Side-chain substitutions in a nanobody against a nucleotidyltransferase domain protein

The target is a polymerase beta nucleotidyltransferase domain-containing protein from Synechococcales.

Target sequence: MLVSPAQRRIWRQRRHEAIALAQARERAARRLAAQAASRLRQGWPGIEGVWLFGSVAEGRTQSSSDMDLAVAGLPPEALLTARAELDNLAAARQAPFIPIDLVCLESLPPHWQQRIRERAIVL

Starting nanobody, numbered sequentially along the chain: EVQLVESGGGLVQPGGSLTLSCAASGFTFSDYVMAWYRQAPGKKRELVAFINTGGSTTYMDSVKGRFTISRDNAKNSVYLQMNSLRAEDTAVYYCAAGRIGQPSPSWGQGTLVTVSS

This is the structural model for those sequences.
């Protein structure tokens, strides 16, 4: 299949737009992560740590990426209400909607717990 | 005040199905996120399935593809369809309701699900 000069210009424009959207999403995700960590500590003072991990933390943010957060020291029973707080925070922003996937660090397999503590962004 | 009443638990063989129901009263149901938790003997209570006010759902990994949470705001009810049940699904299942500004969820009394040959 042959590609015309006009078609190559369209492809370059689409690529630039995709890169810009991903960069904007990554910046929005990092701001939201900071806000989420603050909200979690306000609601649950016993929290021992909050981490950003996954594609956003690794700089692989795409236009559809979720934000992965791990929290230590949150009672498992509180996960429901903590998720409710973070859903509300994400929905209230004027930036692109970024779903937050909150997990309790202690519920993960030990090798994941170690990876997060060693490699994830501390919030 | 929030009241949650679970029903539908029972004894079922492996591979079988059950539908759990949770009837809610005493609050504006559509403002609450809803969840099913479970607690097996000797284990901590764990979140099984979650549904937000807009209907978006999440599941623990071990139940994905087998369990479905749903809500009916007109009937103030939340449901858990459990298919392909396994022995490790044996637990007391609890309905939970949460809202922003509440550090702890409201809980139902629980309904027992036993999966045994």

All structures and binding effects described here are predicted by computation, and none has been measured in a laboratory.

The first mutant carries T58→Y in the binder's CDR2, where threonine hydrogen-bonds to the target's R83. In this variant, the predicted interaction with the target is weakened. No reliable bound structure emerges, but the much longer tyrosine probably cannot put its hydroxyl where threonine does. The starting design remains the current lead.

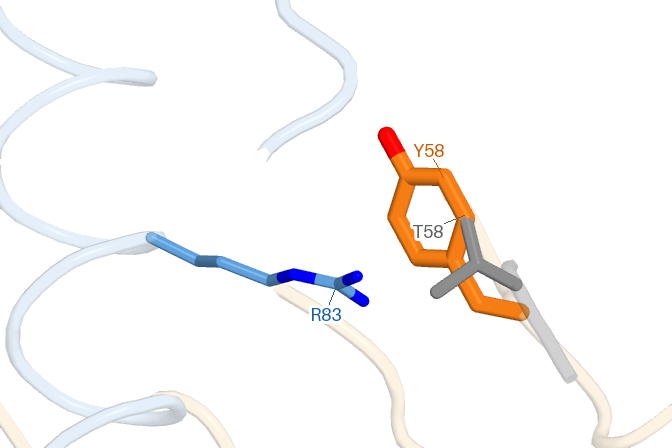
T58→Y beside the target's R83, with the old side chain in gray, the new one in orange and the target in blue. Only one of the repeated predictions is pictured each time, with dashes for its possible hydrogen bonds; a bond that most other predictions lack is treated as absent in the text.

P103→Q changes a CDR3 proline whose backbone hydrogen-bonds to the target's W44 and T81. Provided this substitution is present, the binder's hold is expected to tighten, and the mutant becomes the current lead. Glutamine keeps those bonds and adds one from its side chain to the backbone of the target's G43. The gain could come from that bond or from releasing proline's constraint on the loop.

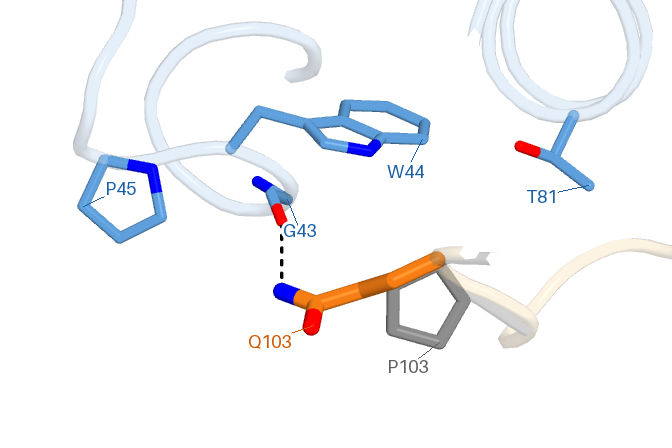
P103→Q with the target's G43, W44, P45 and T81.

I100→S, also in CDR3, replaces an isoleucine resting against the target's E85 and N88. Were the binder to take it on, the predicted result would be better binding, so it joins Q103 in the current lead. Serine still lies against both residues and now hydrogen-bonds to them. A small polar group likely suits this polar stretch of helix better than a hydrocarbon does.

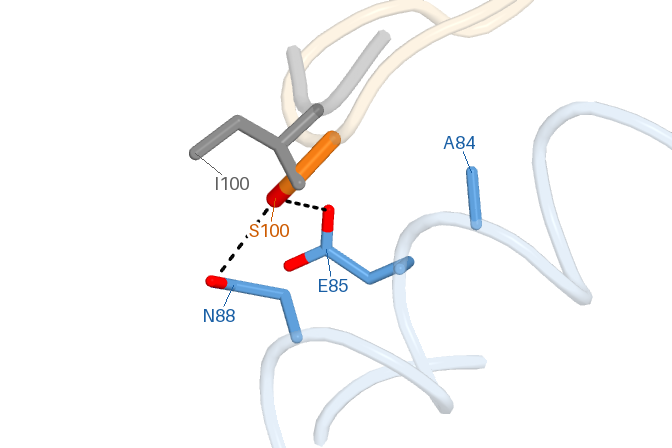
I100→S with the target's A84, E85 and N88.

F50→Y adds a hydroxyl to a CDR2 ring that sits against the target's L80 and R83. In this variant, the modelled interaction is preserved, and the current lead keeps F50. Tyrosine retains the packing and gains a hydrogen bond to the target's D87. That bond may only repay the cost of taking both partners away from water.

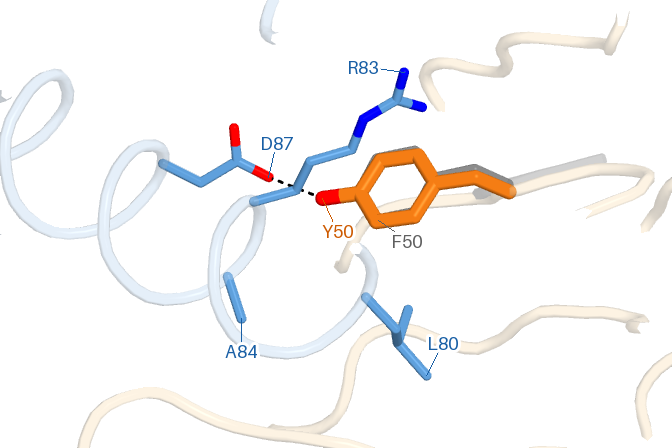
F50→Y with the target's L80, R83, A84 and D87.

A35→L enlarges a CDR1 alanine in contact with the target's L80. With leucine present, the hold is predicted to loosen greatly, and A35 stays. The binder cannot be placed on the target with confidence. Alanine probably leaves just enough room for the target's leucine, and a larger side chain would compete for that space.

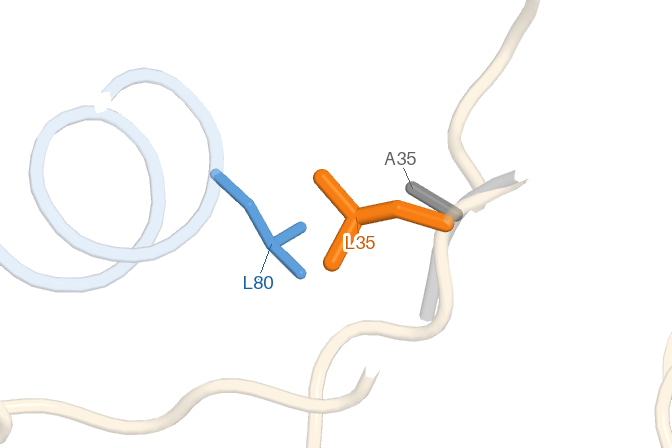
A35→L laid onto the earlier design's pose, with the target's L80.

P105→L replaces a CDR3 proline nestled against the target's E77 and T81. Adopting it would bring a large loss of predicted binding, so P105 is retained. The mutant's bound arrangement is uncertain. Proline's compact ring may both fit the helix surface and shape the end of the loop, and a bulkier, more flexible leucine could upset either role.

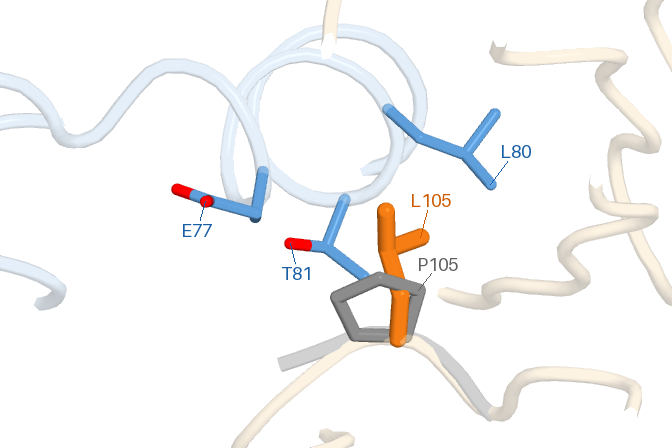
P105→L laid onto the earlier design's pose, with the target's E77, L80 and T81.

F50→L swaps the binder's ring against the target's L80 and R83 for a smaller aliphatic group. The computed interaction is about as strong as before, and the current lead is unchanged. Leucine touches the same partners. Elsewhere, the binder's S56 gains a hydrogen bond to the target's R83, while the target's L80 trades packing with the binder's Y37 for packing with P105. Position 50 apparently does not need to be aromatic.

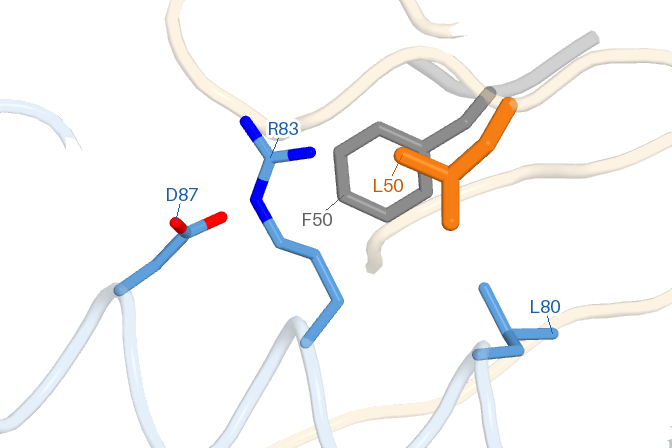
F50→L with the target's L80, R83 and D87.

R99→H alters a CDR3 arginine that only grazes the target's T81 and A84. With histidine in place, the binder's grip is expected to hold steady, and the substitution is not carried forward. Histidine makes equally faint contact, which suggests that neither side chain contributes much.

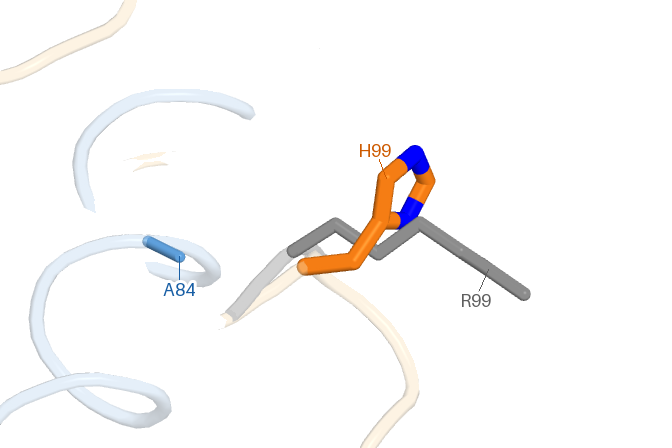
R99→H with the target's A84.

V33→P replaces a CDR1 valine lying against the target's L80 and A84. Were the binder to accept it, predicted binding would fall sharply, so the current lead stands. There is no dependable model of the complex. Proline removes a backbone NH and restricts backbone angles, which may distort this part of the binding face.

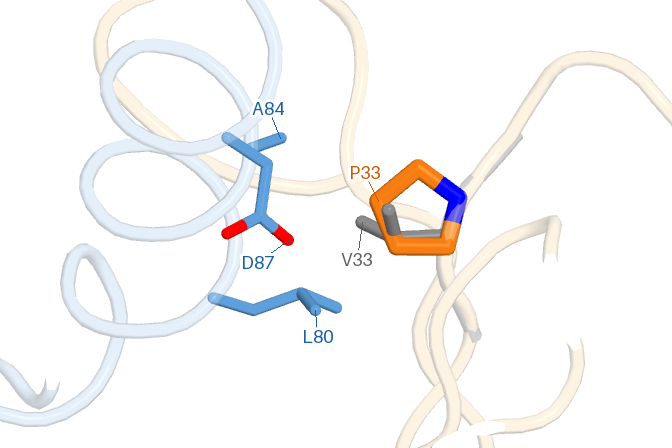
V33→P with the target's L80, A84 and D87.

S100→D puts a negative charge where the binder's serine hydrogen-bonds to the target's E85 and N88. In this variant, the predicted interaction is maintained, and S100 stays. Aspartate lies against both residues without those bonds. Serine's advantage over isoleucine may therefore owe more to being small and polar than to any particular hydrogen bond.

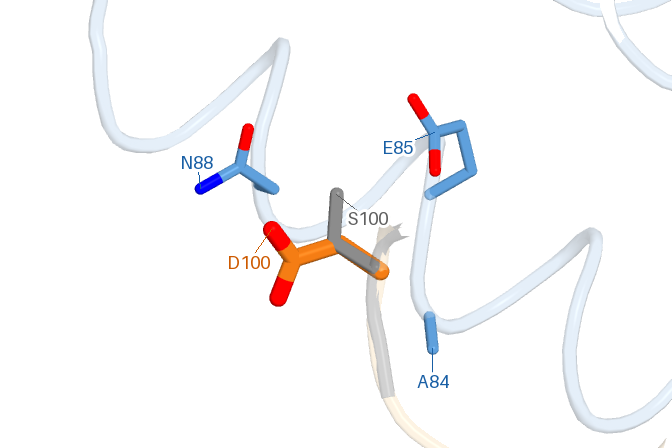
S100→D with the target's A84, E85 and N88.

G98→L adds a side chain to a CDR3 glycine in marginal contact with the target's L80 and T81. Once it is present, the modelled hold becomes far looser, and G98 is kept. No trustworthy placement of the binder results. Leucine may crowd the helix or prevent a backbone shape that glycine allows, so a residue with little contact can still matter.

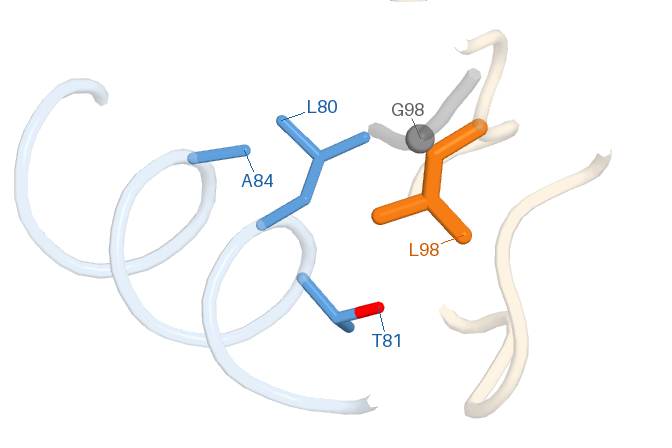
G98→L with the target's L80, T81 and A84.

G101→Y changes another CDR3 glycine, whose backbone hydrogen-bonds to the target's E85. Taking it on would leave predicted binding about the same, and the current lead keeps glycine. The bond survives with tyrosine. Because it comes from the main chain, it can probably persist with other side chains, provided they have room.

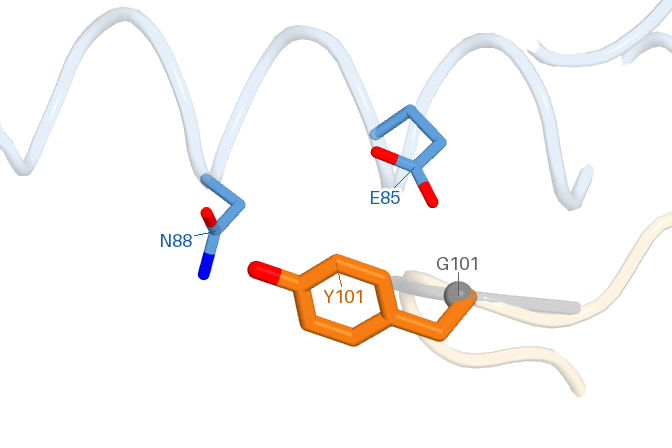
G101→Y with the target's E85 and N88.

F50→R brings a positive charge to the binder position that meets the target's L80 and R83. In this mutant, the computed interaction is severely weakened, and F50 remains. The complex is too uncertain to read contacts from. Arginine is plausibly a poor cover for the target's leucine and may also repel its R83, problems that tyrosine and leucine avoid.

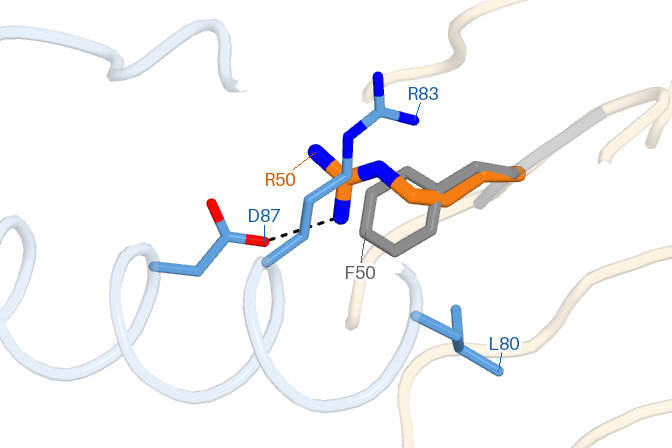
F50→R with the target's L80, R83 and D87.

N52→D turns an amide into a carboxylate at a CDR2 position that just brushes the target's D87. Provided aspartate is there, the hold is predicted to loosen, so N52 stays. The model puts the two negative charges close together, making repulsion the likely cause.

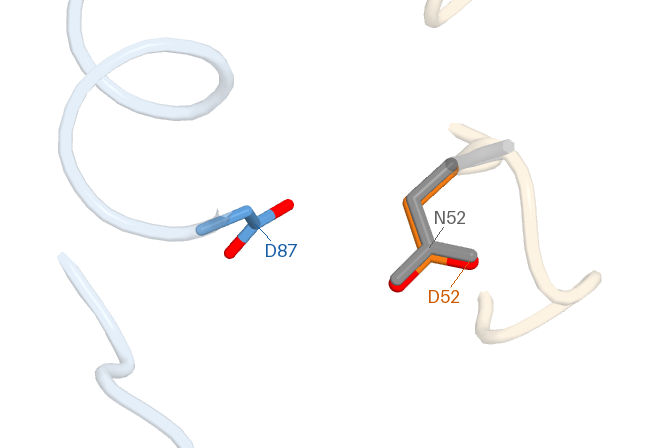
N52→D with the target's D87.

V33→S puts a smaller, polar residue in place of the binder's valine against the target's L80 and A84. Were the binder to take it on, the expected result would be improved binding, and it enters the current lead alongside S100 and Q103. Serine itself hardly reaches either target residue. However, the binder's L47 and P105 now pack against the target's L80, and its T58 against the target's R83. Trimming position 33, without proline's backbone constraint, may let the surrounding surface settle closer.

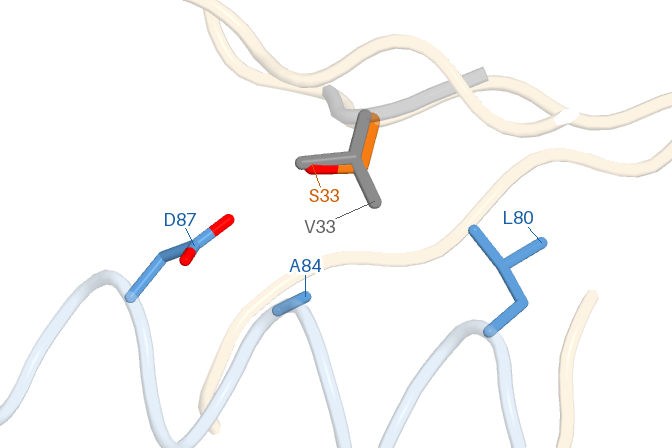
V33→S with the target's L80, A84 and D87.

F50→K replaces the binder's ring beside the target's L80 and R83 with a flexible, positively charged chain. In this variant, the predicted interaction is much weaker, and the current lead is retained. No bound structure can be assigned reliably. The parallel with arginine supports the inference that this site prefers an uncharged, largely hydrophobic side chain.

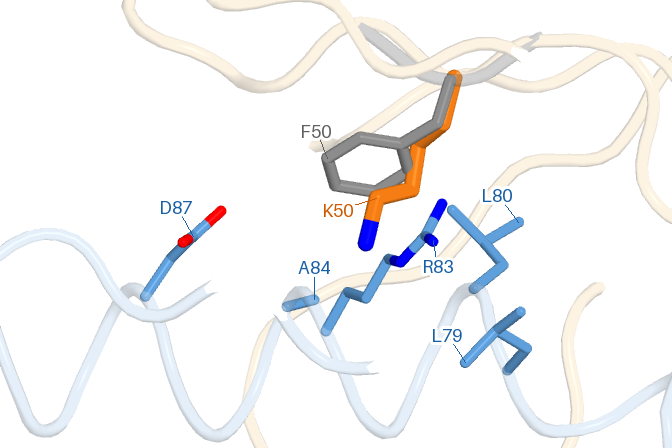
F50→K laid onto the earlier design's pose, with the target's L79, L80, R83, A84 and D87.

Q103→Y replaces the binder's glutamine, which touches and hydrogen-bonds to the target's G43 while its backbone bonds to the target's W44 and T81. With tyrosine present, the modelled grip stays about level, and Q103 is kept. Tyrosine preserves the backbone bonds and exchanges the G43 contacts for packing against W44. Either these contacts compensate for each other, or much of the earlier gain comes from removing proline.

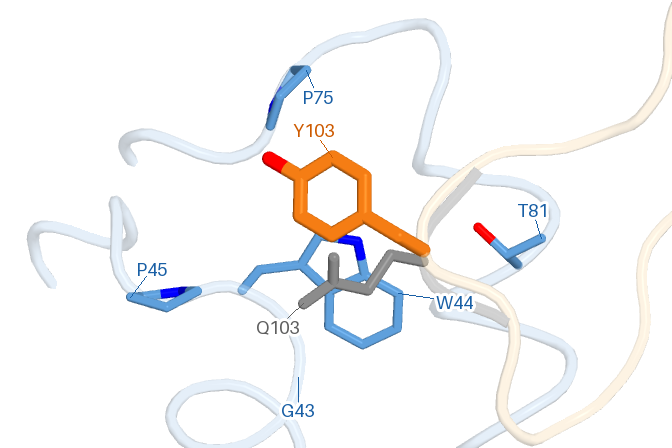
Q103→Y with the target's G43, W44, P45, P75 and T81.

N52→Y enlarges the binder's asparagine, which in the current lead now hydrogen-bonds to the target's D87. Adopting it would cause a large drop in predicted binding, so N52 remains. Tyrosine leans on D87 without the bond. The binder's T58 switches from packing to hydrogen bonding with the target's R83, and its L47 and Q103 lose their packing against the target's L80 and G43, respectively. Such scattered changes suggest that the ring shifts how the whole binder sits.

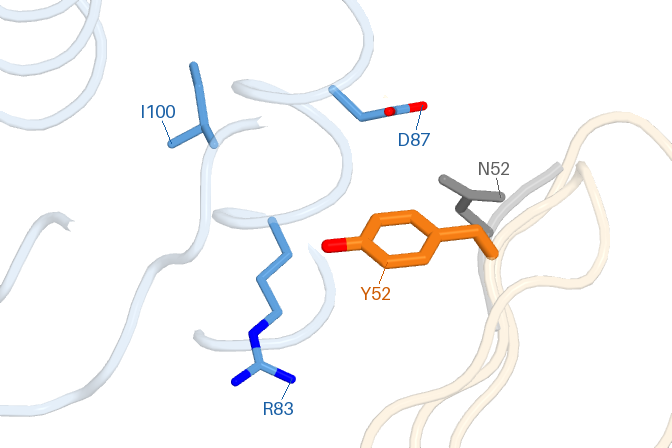
N52→Y with the target's R83, D87 and I100.

A97→V adds two methyl groups to a CDR3 alanine that lightly touches the target's L80. In this variant, the computed interaction is greatly weakened, and A97 is retained. Valine's own contact is just as slight, but the binder's L47 and T58 lose their packing against the target's L80 and R83, and its N52 loses the bond to the target's D87. The extra bulk probably acts indirectly, by displacing neighbors.

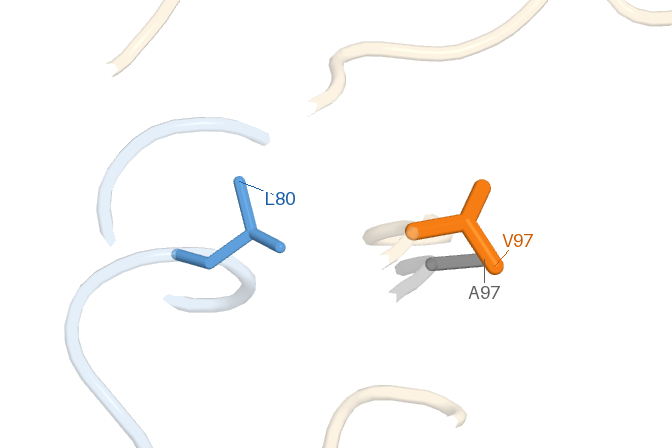
A97→V with the target's L80.

The best design overall combines V33→S, I100→S and P103→Q. It is predicted to bind far better than the starting nanobody, and its interface is modelled with confidence.

Final sequence: EVQLVESGGGLVQPGGSLTLSCAASGFTFSDYSMAWYRQAPGKKRELVAFINTGGSTTYMDSVKGRFTISRDNAKNSVYLQMNSLRAEDTAVYYCAAGRSGQQSPSWGQGTLVTVSS

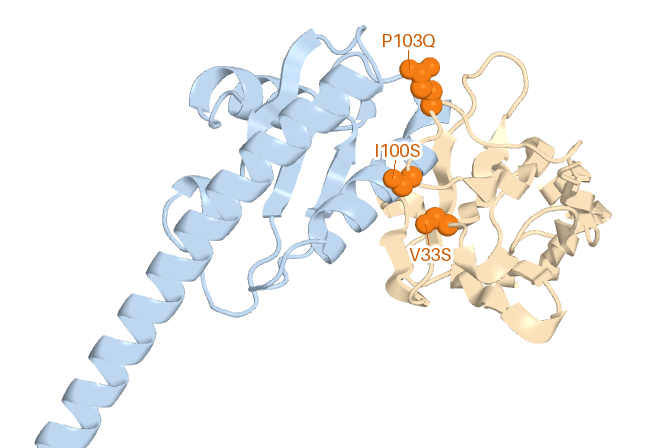
The final complex, with the target in pale blue, the binder in pale orange and the side chains that differ from the start as orange spheres.

The predictions favor a binder that fits closely around the target's L80 and the helical surface beside it. The binder's A35, Y37, L47, F50 and P105 surround that leucine. Its Y37 also hydrogen-bonds to the target's backbone at P76, E77 and L80, and its W107 rests against the target's E77, although no mutant tests these framework residues. Position 50 accepts phenylalanine, tyrosine or leucine, while proline at 105 and threonine at 58 each fare better than the one alternative tried.

Around this core, the predictions favor modest polar side chains on the binder: serine at 33, asparagine at 52 facing the target's D87, and serine or aspartate at 100 facing its E85 and N88. Binder positions 101 and 103 hydrogen-bond through their backbones and allow some variety, with glycine or tyrosine at 101 and glutamine or tyrosine at 103.

The substitutions to avoid, as modelled, are added bulk at the binder's A35, A97 and G98 near the target's L80, a positive charge at binder position 50, a negative charge or a large ring at 52, and proline at 33.